Mutating a minibinder against a bacterial DUF1643 protein

The target is a bacterial DUF1643 domain-containing protein.

Target sequence: MKPNNEQINLDIDSDNSGATFSKCRNHRYLLWRKWNTSLPNIMFIGLNPSTANEYVNDPTIIRCIKFSKNWGFGSLYMVNLFSIRTPHPSDLEKKTDIVGKKNDYWILKTSKKVSKSIACWGNYGSLNDRDLEVKKLIRNLFYLKLNKSGQPAHPLYLKSHIEPFPYK

Starting binder: MPDPNETPEERRERLRQQIIDLFNRQSDEFFEYEVEKDGADPEEIRAGQAEFLEELLEDHDKDLERVIKMLQ

In silico complex, binder last:
Amino acid sequence: MKPNNEQINLDIDSDNSGATFSKCRNHRYLLWRKWNTSLPNIMFIGLNPSTANEYVNDPTIIRCIKFSKNWGFGSLYMVNLFSIRTPHPSDLEKKTDIVGKKNDYWILKTSKKVSKSIACWGNYGSLNDRDLEVKKLIRNLFYLKLNKSGQPAHPLYLKSHIEPFPYK
Amino acid sequence: MPDPNETPEERRERLRQQIIDLFNRQSDEFFEYEVEKDGADPEEIRAGQAEFLEELLEDHDKDLERVIKMLQ
């Protein structure tokens, strides 16, 4: 069977794309993209949001859509250990209110809508033991690749043939 | 500045080179972080970067301006 190599849409699909932010938009709690609702849903759990919003993808989202299509999923949800929007993960140590009040609510709610969750938050995921807190919320957790630290690697530049493995 | 007499093929190559330059700049920053801080395998990261760049250029050959906007 030939893999689905359809061109990845750089802009939001017209059917089902969106994101949920805090009122001031300093926190992004959830982002979703749907392209085939007859197929299962997948969740990725990153470190913190980058530039994607309800209208525009970033490179990470494009890459995650590609992986999800390769694995037979029809919709992607993106959540993060820390919902604060910042371009530099090193800034997380210097900021307050980095988790966001509704972040655990959205992670848990979304986890009930997906058949697989992919941890991909990198070494900074251990900040404030946040990785441990979120692992308690998620039952069917996987990773793509582990760093030397044992933390799950960021998905952006992993090869397209990679497959998820159970994360203990 | 683009040459006002630029052909469509010259424009395509200029946009592709802009994508390559933007992608490599972001990729080098990410590579340093992932290898130095996260201990990622440098050969695997570089292979994935090359694959993703090729996919961006091939999959979006008729919409290169949108790729540039995303990478900025």

Every structure and binding outcome here is predicted, not measured.

The first mutant changes binder Asp59 to Asn and Leu71 to Ile. Asp59 forms a salt bridge with target Lys66 and a backbone hydrogen bond to Gln7, while Leu71 grazes target Pro59. We flag this pair as probably looser than the starting design, which remains the baseline. Ile71 keeps the light touch, but Asn59 has no stable partner, so the lost charge is the likelier cause.

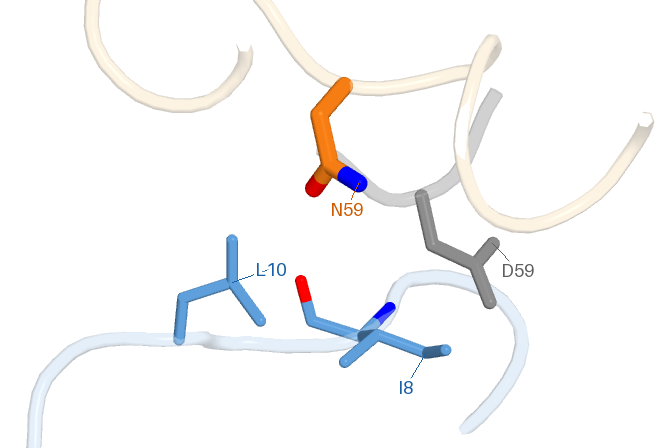
Asp59 to Asn near target Ile8 and Leu10, with the old binder laid onto the new pose (old side chain gray, new orange, target blue). These views use one predicted model apiece and draw its polar contacts as dashes; a bond that most other predictions lack is treated as absent in the text.

Binder Ile45, in helix 2, brushes target Tyr157 and changes to Leu. We'd expect stronger binding than the baseline's, and Leu45 is carried forward. It also only brushes Tyr157, but binder Phe31 now packs against that ring while some other contacts lapse. The contacts do not clearly explain the gain.

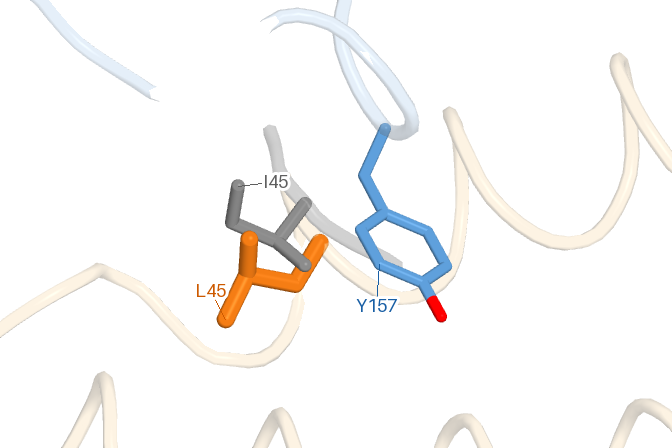
Ile45 to Leu beside target Tyr157.

Next come binder Gln26 to Phe, Phe30 to Trp, Gln49 to Tyr and Glu55 to Tyr. Gln26 has no stable partner; the others meet target His154 and Tyr157, Tyr157, and Arg63, respectively. Predicted affinity falls sharply, and the binder cannot be placed reliably. Four larger side chains may overcrowd the interface.

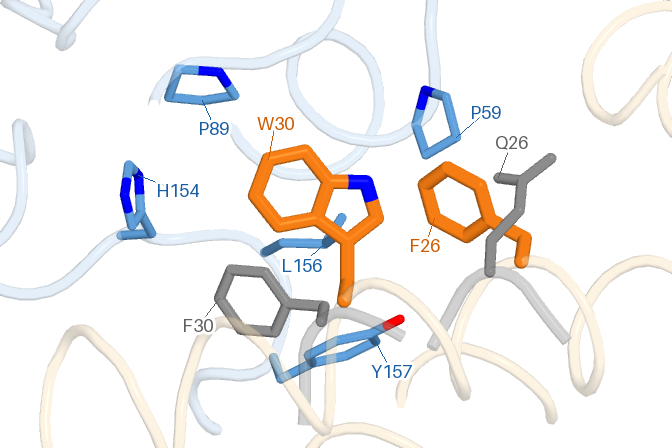
Phe30 to Trp and Gln26 to Phe near target Pro59, His154 and Tyr157.

Binder Ser27 to Asn is paired with Met70 to Ala. Ser27 hydrogen-bonds to target Tyr157, and Met70, in helix 3, lies against target Asn57, Asp58, Pro59 and Ile62. This mutant is predicted to be looser than the baseline. Asn27 preserves the hydrogen bond, whereas Ala70 loses its contacts, suggesting that a methyl group is too short here.

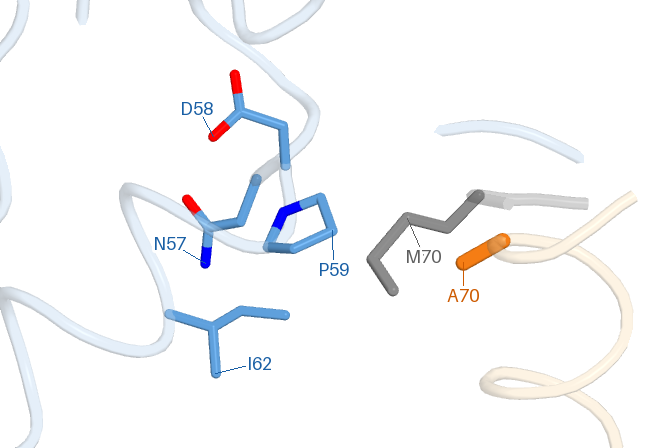
Met70 to Ala beside target Asn57, Asp58, Pro59 and Ile62.

In binder helix 2, Gly48 to Trp joins Glu55 to Ile. Gly48 skims target Tyr157 and Lys159, and Glu55 pairs with target Arg63. We'd expect much weaker binding than the baseline's. No dependable pose emerges; the indole may not fit where glycine sat, and isoleucine cannot form a salt bridge.

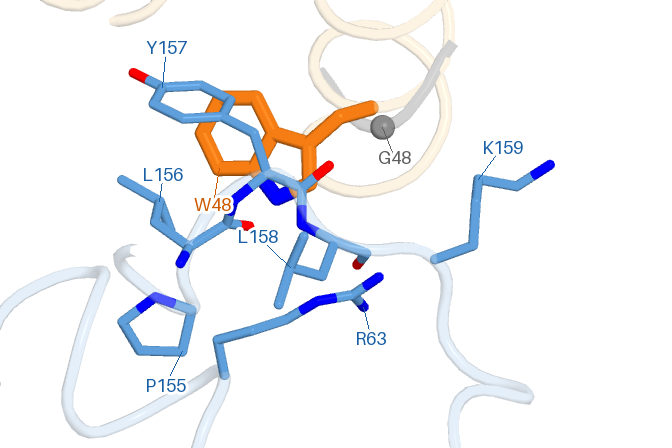
Gly48 to Trp, laid onto the earlier pose, near target Tyr157 and Lys159.

The next mutations are binder Glu44 to Arg and Glu51 to Gln. Glu44 pairs with target Lys145, while Glu51 pairs with target Arg63, rests on Lys159 and hydrogen-bonds to Ser160. Modelled affinity drops steeply. Arg44 now sits near both target lysines, and Gln51 keeps only a hydrogen bond to Ser160. This positively charged surface probably favors acidic partners.

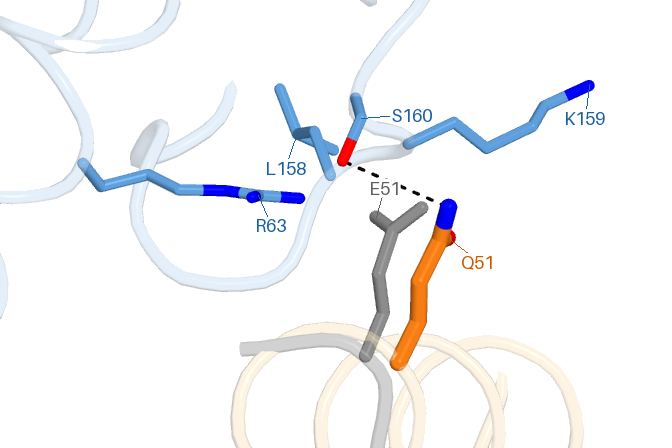
Glu51 to Gln near target Arg63, Lys159 and Ser160.

Binder Met70 to Gln alters the side chain covering target Asn57 through Pro59 and Ile62. We flag it as probably looser than the baseline. Gln70 packs against target Leu10 and Asn57, and binder Glu51 loses its salt bridge. Giving up the nonpolar contact with Pro59 and Ile62, with no hydrogen bond from Gln70 in return, may be the cost.

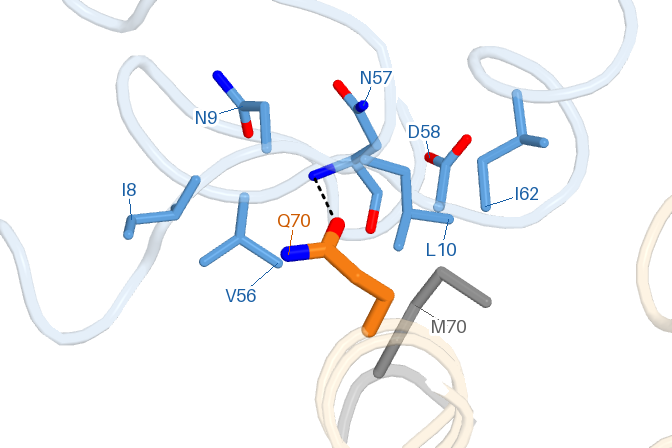
Met70 to Gln near target Leu10, Asn57 and Ile62.

Binder Lys37, in helix 1, has no lasting target contact in the baseline and changes to Ala. We'd expect weaker binding. Ala37 just reaches target Asn123, while binder Ser27 loses its hydrogen bond to target Tyr157 and Phe31 its packing there. The effect may be indirect.

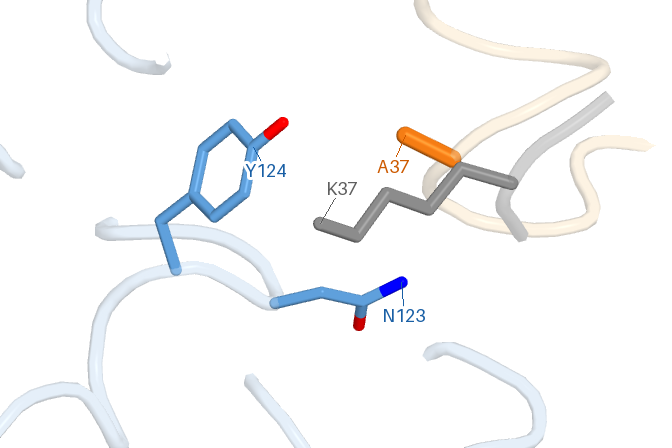
Lys37 to Ala near target Asn123 and Tyr124.

Another mutant combines binder Gly48 to Trp, Glu51 to Val, Phe52 to Tyr and Glu55 to Asp. Gly48 lies by target Tyr157, both glutamates pair with target Arg63, and Phe52 nestles among target Pro59, Ile62, Arg63 and Leu156. Predicted affinity decreases greatly, with no trustworthy pose. Added bulk and a lost charge are plausible causes, though neither is isolated.

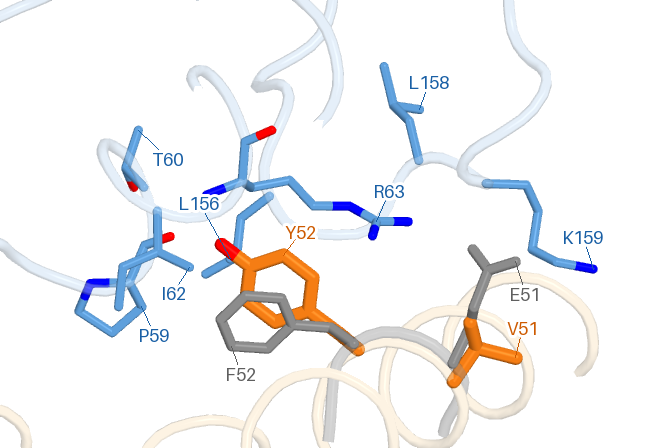
Phe52 to Tyr and Glu51 to Val, laid onto the earlier pose, near target Ile62, Arg63 and Leu156.

Now binder Phe23 changes to Arg, Ala47 to Pro, Glu51 to Gln and Leu56 to Met. Phe23 lies against target Leu156 and Tyr157, Glu51 engages target Arg63 and Ser160, and Ala47 and Leu56 graze target Lys159 and Ile62, respectively. The prediction flags this as far looser than the baseline. Its placement is uncertain; proline may disrupt helix 2, and arginine may suit the nonpolar contact poorly.

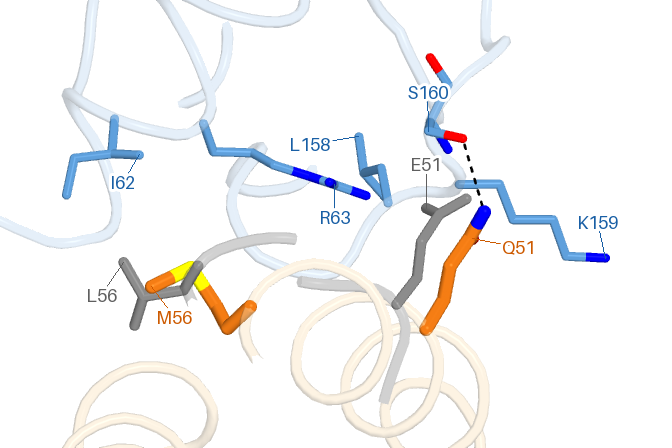
Glu51 to Gln and Leu56 to Met near target Ile62, Arg63 and Ser160.

Binder Gln26 to Arg, Phe30 to Met, Asp38 to Glu and Met70 to Gln arrive together. Gln26 is unengaged, Phe30 touches target His154 and Tyr157, Asp38 meets target Asn123 and Asn147, and Met70 covers the target's Asn57 patch. We'd expect stronger binding, and all four enter the baseline.

Arg26 packs against target Pro59, while Met30 only grazes Tyr157. Glu38, one methylene longer than aspartate, reaches target Gly122 and His154 and hydrogen-bonds to Asn147 and the Asn123 backbone. Gln70 now hydrogen-bonds to Asn57 and touches target Ile62. Since Gln70 alone fares worse, the other mutations may either outweigh it or help it settle differently.

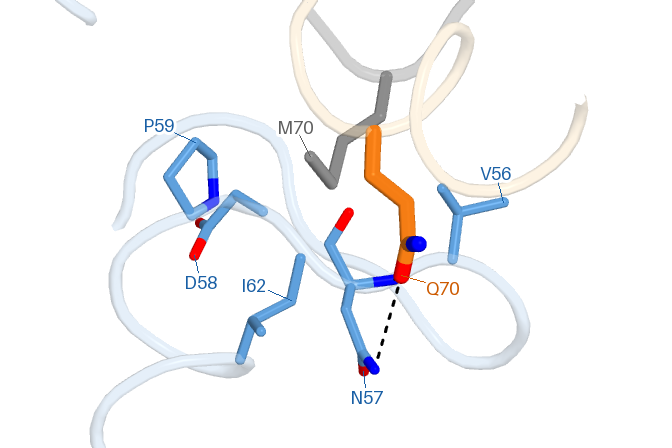
Met70 to Gln beside target Asn57, Pro59 and Ile62.

Binder Phe52 to Glu replaces the ring lying among target Pro59, Ile62, Arg63, Leu156 and Tyr157. Computed affinity decreases greatly, and no reliable pose remains. Even with Arg63 nearby, this largely hydrophobic site probably cannot repay the cost of stripping water from a carboxylate.

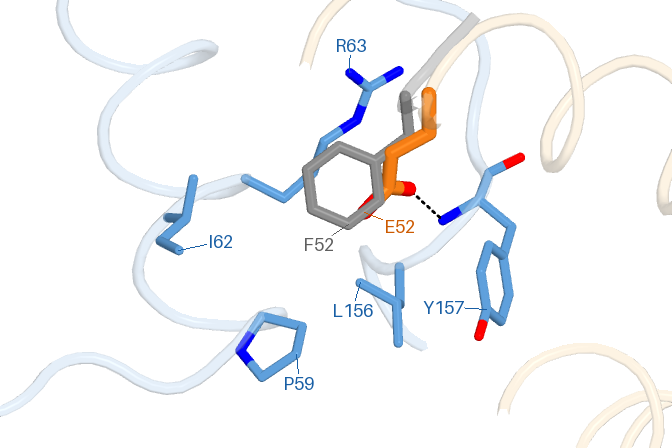
Phe52 to Glu among target Pro59, Ile62, Arg63, Leu156 and Tyr157.

Binder Gln18 to Glu accompanies Glu55 to Asp. Gln18 has no stable partner, while Glu55 pairs with target Arg63 and leans on Lys66. We flag the pair as probably tighter in prediction, and both join the baseline. Asp55 keeps those contacts and adds a hydrogen bond to target Ser160. The shorter acid may fit better, although Glu18, still unengaged, could contribute through its charge.

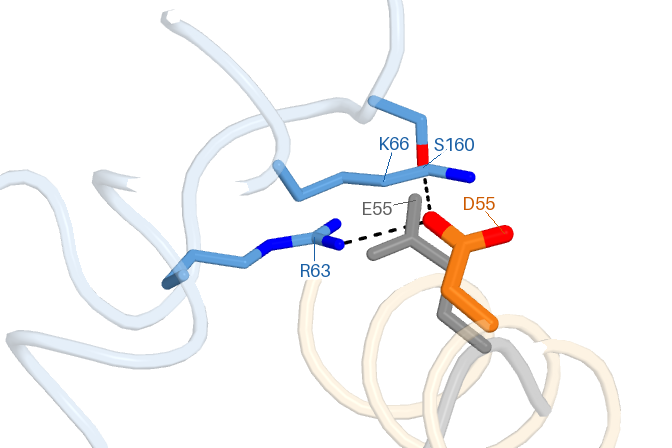
Glu55 to Asp beside target Arg63, Lys66 and Ser160.

Next, binder Pro4 changes to Glu, Glu38 to Leu, His60 to Tyr and Asp63 to Asn. Glu38 hydrogen-bonds to target Asn123 and Asn147, His60 brushes target Ile62, and the other two sit unengaged in loops. We'd expect far weaker binding than the baseline's. The pose is unresolved, but leucine's inability to make Glu38's hydrogen bonds is a reasonable suspect.

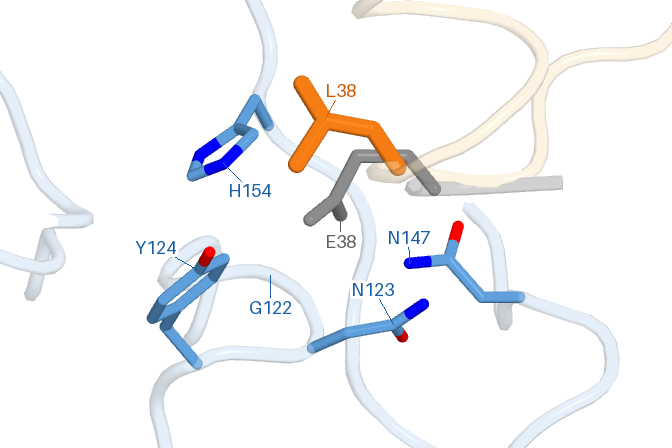
Glu38 to Leu, laid onto the earlier pose, near target Asn123, Asn147 and His154.

Binder Glu51, which rests on target Lys159 and hydrogen-bonds to Ser160, changes to Pro. Predicted affinity falls sharply, leaving no convincing pose. Proline lacks both the carboxylate and a backbone amide hydrogen, so it probably removes these bonds and distorts helix 2.

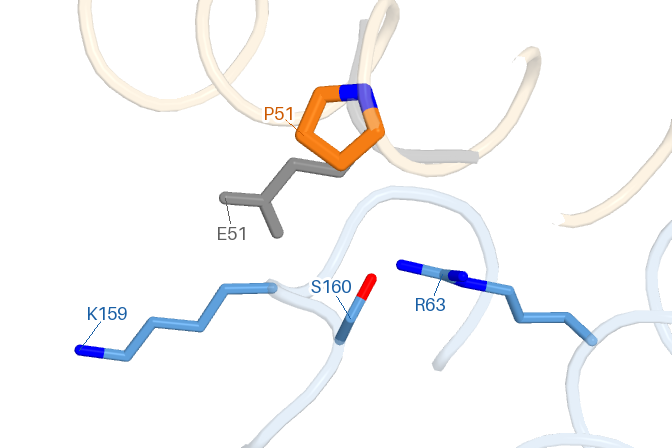
Glu51 to Pro near target Arg63, Lys159 and Ser160.

Binder Lys37, whose backbone now hydrogen-bonds to target Asn123, changes to Glu. Predicted binding is probably indistinguishable from the baseline's, and Lys37 stays. Glu37 keeps that bond, which needs no particular side chain. Taken with the alanine mutant, on an earlier baseline, this suggests that length may matter more than charge here.

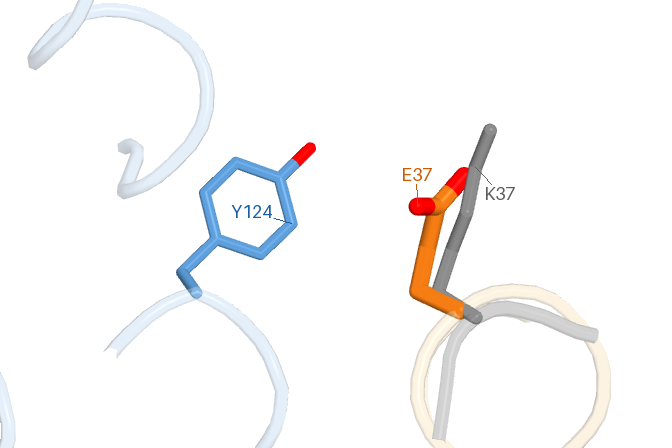
Lys37 to Glu near target Tyr124.

Binder Glu51 to Gln, Phe52 to Asn, Leu56 to Phe and Asp63 to Pro come together. Glu51 holds target Ser160, Phe52 fills the hydrophobic site, Leu56 touches target Ile62, and Asp63 is free. We'd expect much weaker binding than the baseline's. The pose shifts: Gln51 disengages, Asn52 meets only target Leu156, and binder Asp59 loses its salt bridge. Phe56 spreads onto target Asp58 and Pro59, apparently without making up the loss.

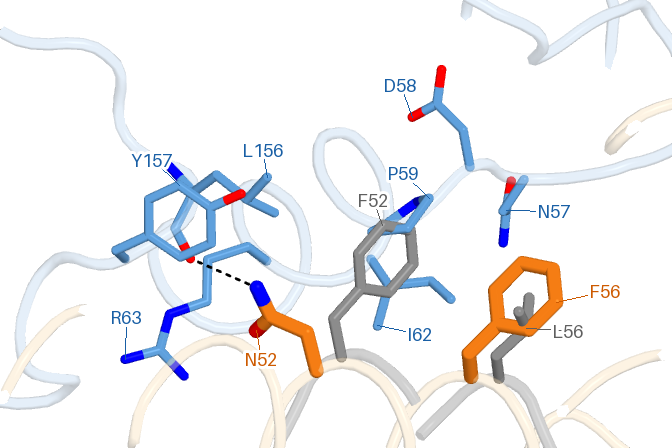
Phe52 to Asn and Leu56 to Phe near target Pro59, Ile62 and Leu156, with the old binder laid onto the new pose.

The best design carries Gln18 to Glu, Gln26 to Arg, Phe30 to Met, Asp38 to Glu, Ile45 to Leu, Glu55 to Asp and Met70 to Gln. It is predicted to bind far better than the start, with a confidently modelled interface.

Final binder: MPDPNETPEERRERLRQEIIDLFNRRSDEMFEYEVEKEGADPEELRAGQAEFLEDLLEDHDKDLERVIKQLQ

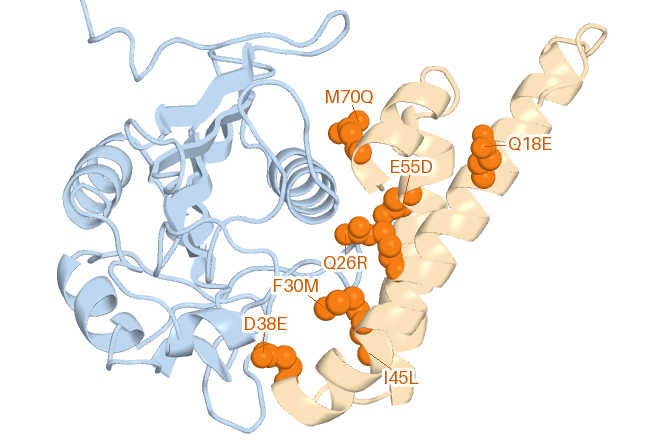
The final complex, with the target pale blue, the binder pale orange and mutated side chains as orange spheres.

The predictions favor a binder whose helix 2 supplies a hydrophobic center with acids around it. Binder Phe52 fills the site between target Pro59, Ile62 and Leu156, supported by Leu56, while binder Leu45 and Gln49 lie against target Tyr157. Binder Glu51, Asp55 and Asp59 suit the surface formed by target Arg63, Lys66, Lys159 and Ser160. On the other helices, long polar side chains at binder positions 38 and 70 hydrogen-bond to target asparagines, though they are favored only as part of a combination.

The predictions disfavor a charge at binder position 52, proline at 51 and alanine at 37. Less certainly, because these come with other mutations, they also argue against bulk at 48, a short side chain at 70, and neutralizing or reversing the acids of helix 2.